Engineer: The target is an enoyl-CoA hydratase from Negativicutes, or possibly one domain of it. The site is mostly loops, with a few helical residues, and the binder is a nanobody of 119 residues.

Target sequence: MSEDVVKYEKSDGVAILTLNRPKSLNSMSLELINGWLAKLHFAEHDPDVRVVVITGEGRGFCAGGDLPSLDNLKTTEERRNFVAQAGMVVKLISSMSKPVIAMVNGVAAGAGFNIAIACDLCYAAQGVKFIQSFANIGLAPDCGGYYFLAKTVGLAKAKELMFTARPLLADEAHSLGLVNGVFPPEELREKTMAVAKQIAGAAPLALAMMKKEINNYGASLDETLTYEAMAMAMLLGTEDFQEGIKAFSEKRAPVFKGK

Starting nanobody: EVQLVESGGGLVQPGGSLRLSCAASGFPLEYYDMSWVRQAPGKGLEWVSYINSDGSTINYADSVKGRFTISRDNSKNTLYLQMNSLRAEDTASYYCARPYFDPEFPDVWGQGTLVTVSS

Structure prediction before any mutation:
Amino acid sequence: MSEDVVKYEKSDGVAILTLNRPKSLNSMSLELINGWLAKLHFAEHDPDVRVVVITGEGRGFCAGGDLPSLDNLKTTEERRNFVAQAGMVVKLISSMSKPVIAMVNGVAAGAGFNIAIACDLCYAAQGVKFIQSFANIGLAPDCGGYYFLAKTVGLAKAKELMFTARPLLADEAHSLGLVNGVFPPEELREKTMAVAKQIAGAAPLALAMMKKEINNYGASLDETLTYEAMAMAMLLGTEDFQEGIKAFSEKRAPVFKGK
Amino acid sequence: EVQLVESGGGLVQPGGSLRLSCAASGFPLEYYDMSWVRQAPGKGLEWVSYINSDGSTINYADSVKGRFTISRDNSKNTLYLQMNSLRAEDTASYYCARPYFDPEFPDVWGQGTLVTVSS
């Protein structure tokens, strides 16, 4: 039944996680945070799932922290733990072996903005707004905002967005490199799912190793070359590599099994 | 100080036309979606129209479709509502409002301008 705060569907190797507090624009209560984490963990270990897509029910993607929930935190420890738990969503998205795609169907504000851009890929509906809304209520970024935003758009643009809290339209977010594509709202799901299904057909062990190393932002060239040699040695021993060279030789599409 | 100030209300006969203006100050209008909301005497708030920040998406309540036109001039920091074919049921105080997350939940409101449609 739709009582789950994060809905889970799967089809053709793709799991779709739908944030389901639409009346609050999918704001992050503790229940939503824990449901999100549970469904991400489930998708990571589901053998039928190669790719995860995250989207929102209703008019919003995720409007950030749930203000009633935040107001109910009474001690410094409760406040730190809530924010740390929200940050675990970003950590899991970034570290899990499967690609994660944000399908940003509506406003992405505060932590919702930061989680969307922490995903491996991000596609947005035309007209969607990304808002660093923290300063409007006397707060500062969480969920990796300092890390992902500044690394992508540079310090000056990151400070402008954070200090002014002005809405950033999807087209501008795309031009800044925060979003991989912008589609009409009625095409967003079709276009995003086409990319997800393409990725679901790729060799999953290879993708897992690609994601792990490309997310290692501070690695030296020497560390990177060392990782490449070890990762390639492991991949050259897989059944998927053998299927890949056989399919190439036979001029057909490969069927990868993750082995 | 963030402010919205409406003007252009008044008394008009049924079938007539009126143009409302909303001057925004304290923020650059060009980054924000905007809405018109009205309140008939003794009634609750009724959403009228919405326009996104660059004008590419425009929506109207069914009660005003084909008669009202929302527009914006970002260079003048001004929102407009052109009201044609006015009816008695259009009598209301008209507010411009700045939706922040959701068009139905504005965070900044003007003081309103009264439109009376009466013979």
């Amino acid at each position: 039944m739709s009582e789950d705060v994060v809905k889970y569907e799967k089809s053709d190797g793709v799991a779709i996680l739908t944030l389901n507090r639409p009346k609050s624009l999918n704001s992050m209560s503790l229940e939503l945070i824990n449901g999100w984490l549970a469904k991400l963990h489930f998708a990571e270990h589901d053998p039928d799932v190669r790719v995860v897509v995250i989207t929102g029910e209703g008019r919003g993607f995720c409007a950030g922290g749930d203000l009633p929930s935040l107001d109910n935190l009474k001690t410094t420890e409760e406040r730190r733990n809530f924010v740390a738990q929200a940050g675990m969503v970003v950590k899991l998205i970034s570290s899990m072996s499967k690609p994660v795609i944000a399908m940003v169907n509506g406003v992405a504000a505060g932590a919702g903005f930061n989680i969307a851009i922490a995903c491996d890929l991000c596609y947005a509906a035309q007209g969607v707004k990304f808002i660093q809304s923290f300063a409007n209520i006397g707060l500062a970024p969480d969920c990796g905002g300092y890390y992902f935003l500044a690394k992508t758009v540079g310090l000056a643009k990151a400070k402008e967005l954070m200090f002014t809290a002005r809405p950033l339209l999807a087209d501008e977010a795309h031009s800044l490199g925060l979003v991989n594509g912008v589609f009409p709202p009625e095409e967003l799901r079709e276009k995003t799912m086409a990319v997800a299904k393409q990725i679901a057909g790729a060799a999953p062990l290879a993708l897992a190793m690609m994601k792990k190393e490309i997310n290692n932002y501070g690695a030296s060239l020497d560390e990177t070359l060392t990782y490449e040699a070890m990762a390639m040695a492991m991949l050259l021993g897989t059944e998927d590599f053998q299927e890949g060279i056989k399919a190439f030789s036979e001029k057909r599409a490969p069927v990868f099994k993750g082995k | 100080e963030v402010q919205l100030v409406e003007s252009g209300g008044g008394l008009v006969q049924p079938g007539g036309s009126l143009r409302l203006s909303c001057a925004a100050s304290g923020f650059p209008l060009e980054y924000y979606d905007m809405s018109w909301v009205r309140q008939a005497p003794g009634k609750g708030l009724e959403w009228v129209s919405y326009i996104n920040s660059d004008g590419s998406t425009i929506n109207y309540a069914d009660s005003v479709k084909g008669r009202f036109t929302i527009s914006r001039d970002n260079s003048k920091n001004t929102l407009y509502l052109q009201m044609n074919s006015l009816r008695a049921e259009d009598t209301a105080s008209y507010y411009c409002a700045r939706p922040y997350f959701d068009p139905e939940f504005p965070d900044v409101w003007g003081q309103g301008t009264l439109v009376t449609v009466s013979s």

How do they meet?

Analyst: Every structure and effect here is predicted by computation rather than measured. Numbering runs sequentially along each chain, without an antibody scheme. In the binder's CDR1, Tyr31 rests against target Arg166, Tyr32 lies on target Pro167, and Asp33 forms a salt bridge with target Lys129.

In CDR3, Tyr100 touches the target's Ile131 and Ser133 and hydrogen bonds to its Asn136 and Ala165 backbone, while Tyr100's own backbone bonds to Lys129. Binder Phe101 covers target Leu25, Val107, Ala109, Ile131 and Ser133. Binder Asp102 and Glu104 both form salt bridges with target Arg59. This design is the initial reference, meaning the best so far.

Engineer: Round one pairs Y31V with D33E in CDR1. Does binding improve?

Analyst: No, predicted binding declines, and the variant has no reliable placement. Valine offers target Arg166 less surface than tyrosine does, and glutamate lengthens the side chain paired with target Lys129. Either could be responsible, and neither is kept.

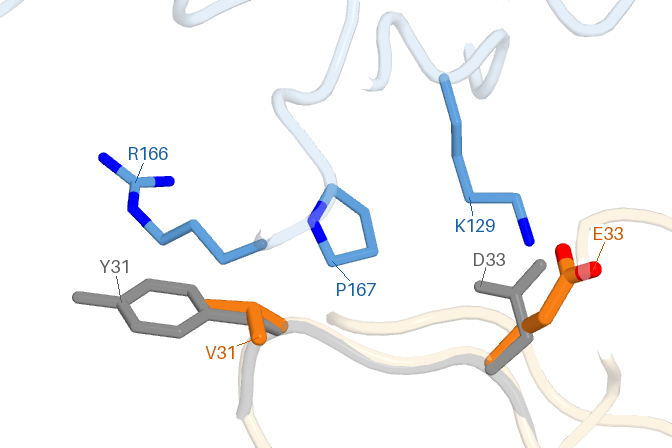
Y31V and D33E are overlaid on the earlier pose, with old side chains gray, new ones orange, and target Lys129, Arg166 and Pro167 blue. The close-ups each come from a single predicted structure, whose polar contacts are dashed; a bond that most other predictions lack is treated as absent in the text.

Engineer: Is Y32F in CDR1, together with D54Y in CDR2, an upgrade over the reference?

Analyst: No, it's a predicted downgrade. Phenylalanine keeps the ring that lies on target Pro167 but drops the hydroxyl, while binder Asp54, which has no consistent partner, becomes large and neutral. The resulting complex is too uncertain to read contacts from, and the two effects can't be separated.

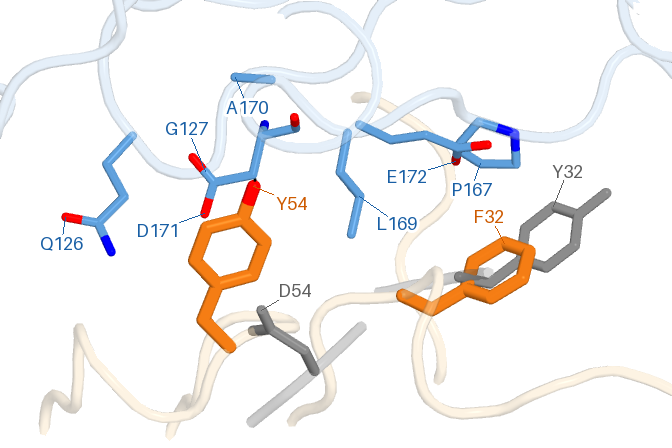
Y32F and D54Y are shown with target residues including Pro167, Leu169 and Asp171.

Engineer: Does D54M alone tighten or loosen the modelled complex?

Analyst: It loosens it. Binder Asp54 has no lasting contact to lose, and the methionine variant can't be placed with confidence, so contacts don't explain this. Aspartate often stabilizes turns and may help shape CDR2.

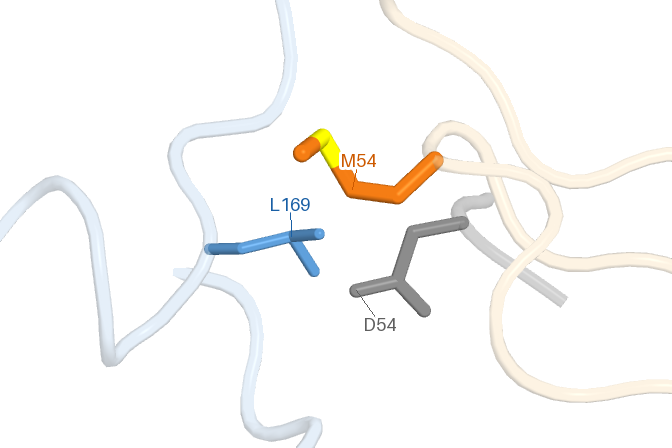
D54M is shown with target Leu169.

Engineer: Does E30K in CDR1 make this a weaker binder?

Analyst: Yes, it is predicted to be weaker. The substitution reverses a charge at a position that doesn't regularly touch the target, and the binding arrangement becomes uncertain. No specific contact accounts for that.

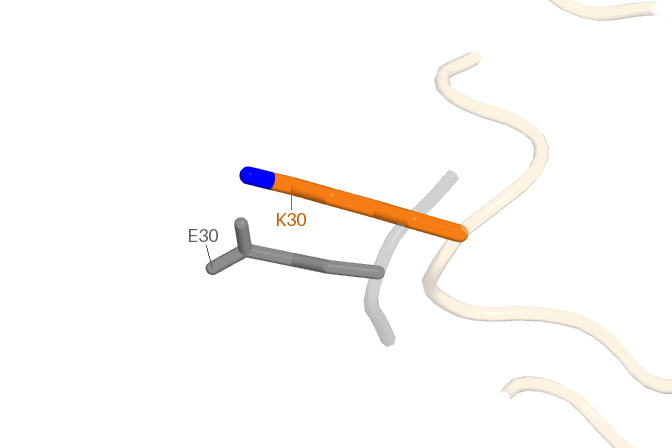
E30K is shown with no target residue near enough to draw.

Engineer: Does Y100P in CDR3 improve binding over the reference?

Analyst: No, computed binding declines, with no dependable pose. Proline lacks the aromatic ring that meets target Ile131 and the hydroxyl that can bond to target Asn136 and Ala165. It also restricts the backbone. Any of these changes could unsettle the loop.

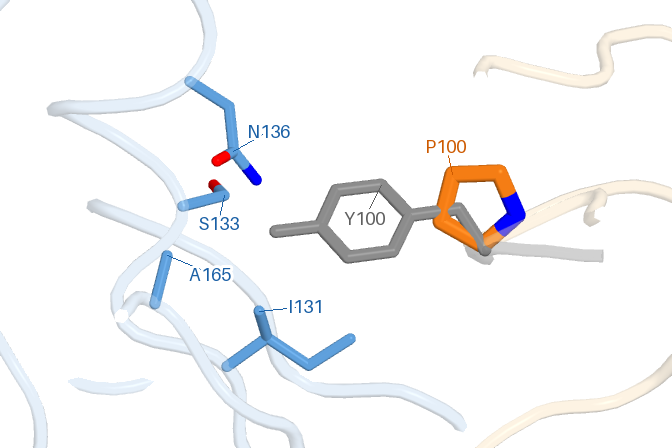
Y100P is shown among target Ile131, Ser133, Asn136 and Ala165.

Engineer: Round six combines Y32W and D54S. Is that an upgrade?

Analyst: No, the prediction is a downgrade, and the new contacts are unresolved. Tryptophan may be too bulky where binder Tyr32 meets target Pro167. However, all three variants that replace binder Asp54 fare worse, so losing the aspartate could also explain it. The starting design remains the reference.

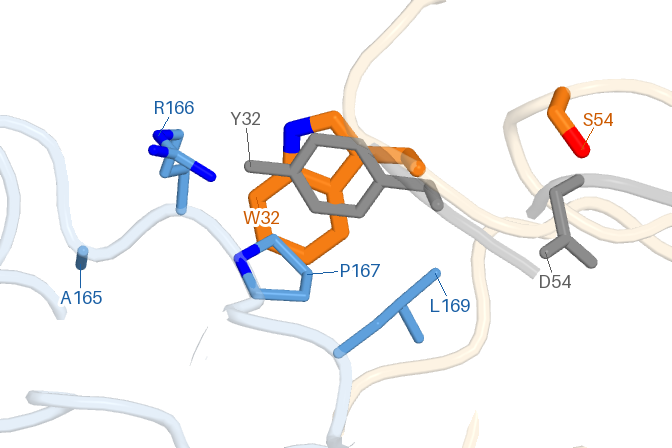
Y32W and D54S are shown with target Ala165, Arg166, Pro167 and Leu169.

Engineer: Does P103R in CDR3 tighten or loosen the complex?

Analyst: It tightens the modelled complex and becomes the reference. Binder Pro103 has no regular partner, and Arg103 sits near target Arg59, where like charges would ordinarily repel. The contacts therefore don't explain the gain. Perhaps removing proline lets the loop settle better between binder Asp102 and Glu104.

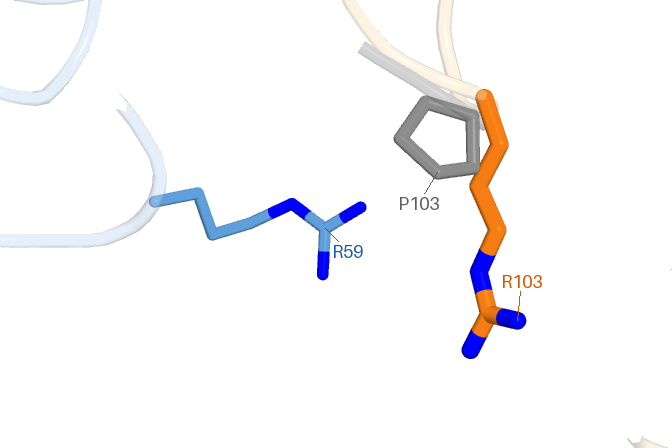
P103R is shown beside target Arg59.

Engineer: With Arg103 carried forward, does Y100D weaken the binder?

Analyst: Yes, it is predicted to be far weaker. In the reference, binder Tyr100 nestles against target Ile131, Asn136 and Pro167 and retains its hydrogen bonds. The aspartate variant has no trustworthy placement. A short, charged side chain probably can't fill that space or reach the same partners.

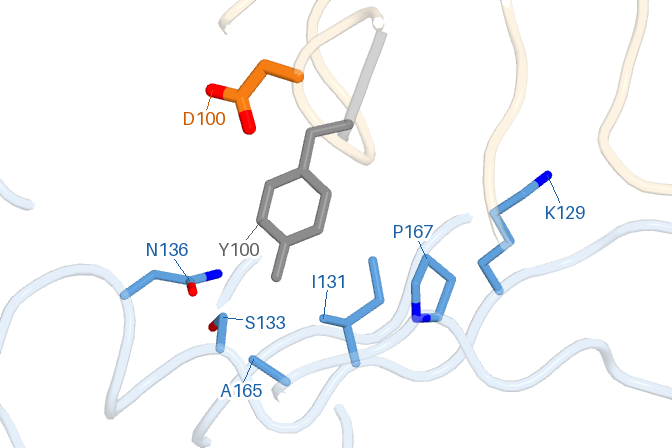
Y100D is shown with target Lys129, Ile131, Ser133, Asn136, Ala165 and Pro167.

Engineer: Does P99V, also in CDR3, improve binding?

Analyst: Yes, predicted binding improves, and Val99 joins Arg103 in the reference. Binder Pro99 only grazes target Lys129, and valine makes no persistent contact. Lys129 also loses its packing against binder Asp33 and its hydrogen bond to the binder's Tyr100 backbone. None of this explains a gain, which might instead come from a less constrained loop.

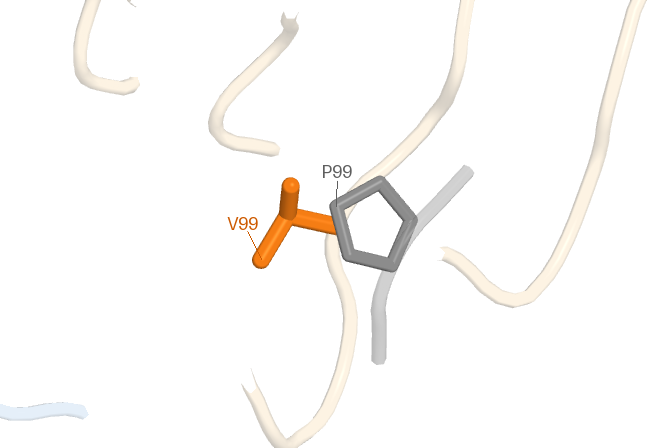
P99V is shown with no target residue within drawing distance.

Engineer: Is Y31N in CDR1 an upgrade on that reference?

Analyst: No, it's a computed downgrade, so Tyr31 stays. Asn31 still touches target Arg166. The backbones of binder Tyr100 and Phe101 gain hydrogen bonds to target Lys129, and Phe101 gains contact with target Val107, but binder Tyr32 comes off target Pro167. The packing of the two CDR1 rings may matter more than those additions, which would also fit the round containing Y31V.

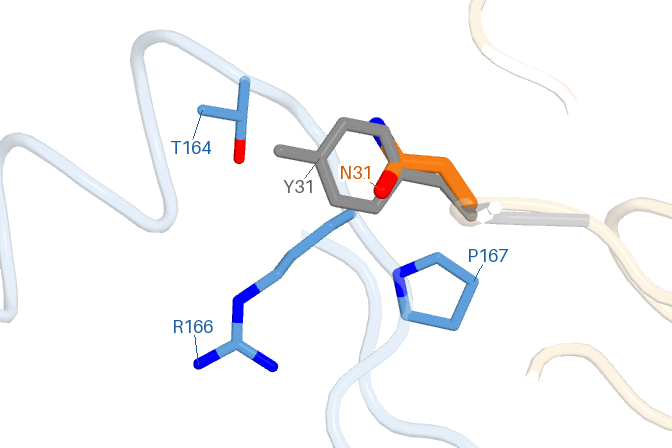
Y31N is shown with target Thr164, Arg166 and Pro167, with the old binder overlaid on the new pose.

Engineer: Do P28D in CDR1 and D102G in CDR3 together tighten or loosen the complex?

Analyst: They loosen the modelled complex greatly, leaving no clear pose. Binder Pro28 has no stable contact, whereas Asp102 leans on target Leu25 and pairs with target Arg59. Glycine removes that side chain, making it the likelier cause, though this round doesn't isolate it.

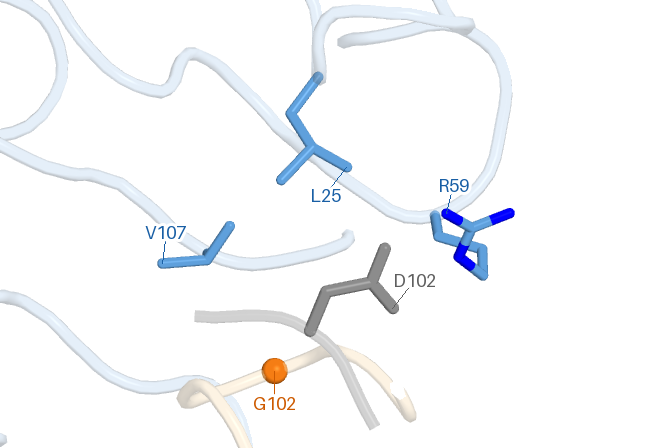
D102G is overlaid on the earlier pose beside target Leu25, Arg59 and Val107.

Engineer: Does Y100W make a weaker binder?

Analyst: Yes, a much weaker one in the prediction, with uncertain placement. Binder Tyr100 fits against target Ile131 and Pro167 while bonding to Asn136 and the Ala165 backbone. Tryptophan is also aromatic, but it is larger and has no hydroxyl. Alongside proline and aspartate, it suggests that this spot needs tyrosine's particular shape and polar tip.

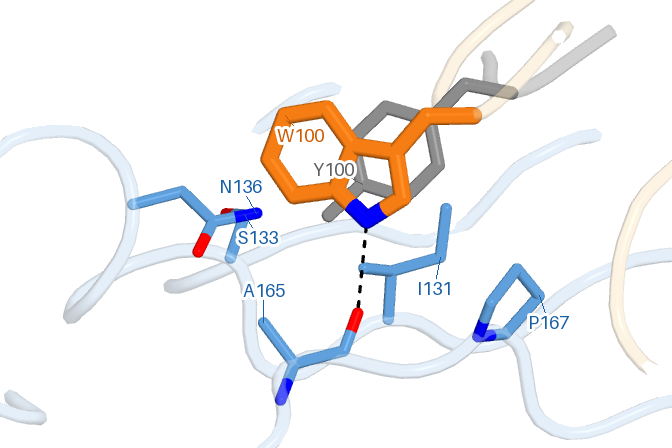
Y100W is shown among target Ile131, Ser133, Asn136, Ala165 and Pro167.

Engineer: Round thirteen pairs E30K with F101I in CDR3. Does binding improve?

Analyst: Yes, predicted binding improves, and both substitutions enter the reference. Beforehand, binder Phe101 touches target Ala109, Ile131 and Ser133. Ile101 sits against target Val107 and Ala109, while binder Tyr100 picks up Ser133. A smaller, branched side chain may suit this nonpolar patch and leave the tyrosine room.

Binder Lys30, like the glutamate it replaces, finds no regular partner. E30K alone does worse in round four, which points toward F101I, but the background differs and F101I never appears alone.

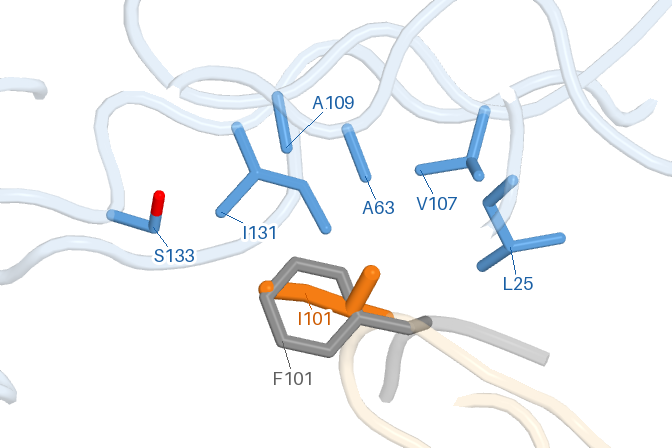
F101I is shown with target Leu25, Ala63, Val107, Ala109, Ile131 and Ser133.

Engineer: Is S53K in CDR2 an upgrade?

Analyst: No, it's a large predicted downgrade. In the reference, binder Ser53 hydrogen bonds to target Lys129, while the variant has no convincing pose. A long, positive side chain would plausibly crowd and repel that lysine.

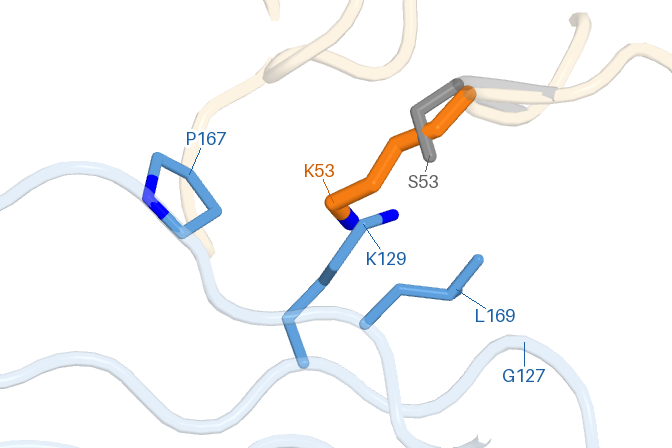
S53K is overlaid on the earlier pose with target Gly127, Lys129, Pro167 and Leu169.

Engineer: Which design is best overall?

Analyst: The one carrying E30K, P99V, F101I and P103R. It is predicted to bind far better than the start, and its interface is modelled with confidence.

Final sequence: EVQLVESGGGLVQPGGSLRLSCAASGFPLKYYDMSWVRQAPGKGLEWVSYINSDGSTINYADSVKGRFTISRDNSKNTLYLQMNSLRAEDTASYYCARVYIDREFPDVWGQGTLVTVSS

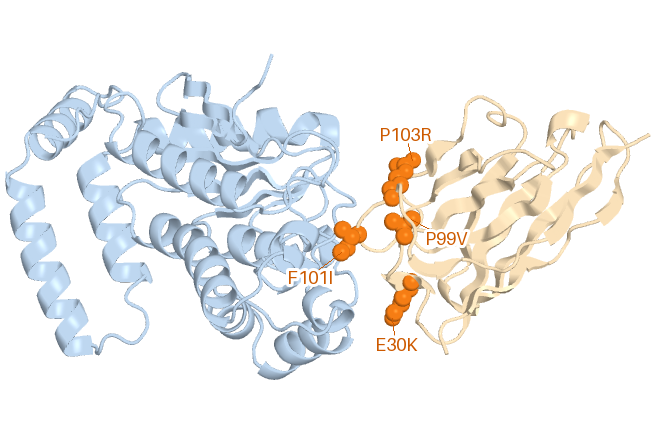
The whole final complex is shown with the target pale blue, the binder pale orange, and side chains that differ from the start as orange spheres.

Engineer: What does this target want from a binder?

Analyst: The predictions favor tyrosine at binder position 100, lying against target Ile131, Ser133 and Pro167 and bonding to Asn136 and the Ala165 backbone. Beside it they favor a hydrophobic residue at 101, isoleucine in the best design, for target Val107 and Ala109. Binder Tyr31 and Tyr32 supply rings for target Arg166 and Pro167.

The site's other positive residues take acidic or small polar partners: binder Asp102 and Glu104 for target Arg59, and binder Asp33 and Ser53 for target Lys129. The predictions also prefer valine at 99 and arginine at 103 to proline, possibly through loop shape.

They argue against replacing binder Tyr100, shrinking Tyr31 or putting lysine at 53. Less certainly, they favor keeping Asp102 and Asp54, although in the final complex Asp54 touches target Leu169 close to the like charge of target Asp171.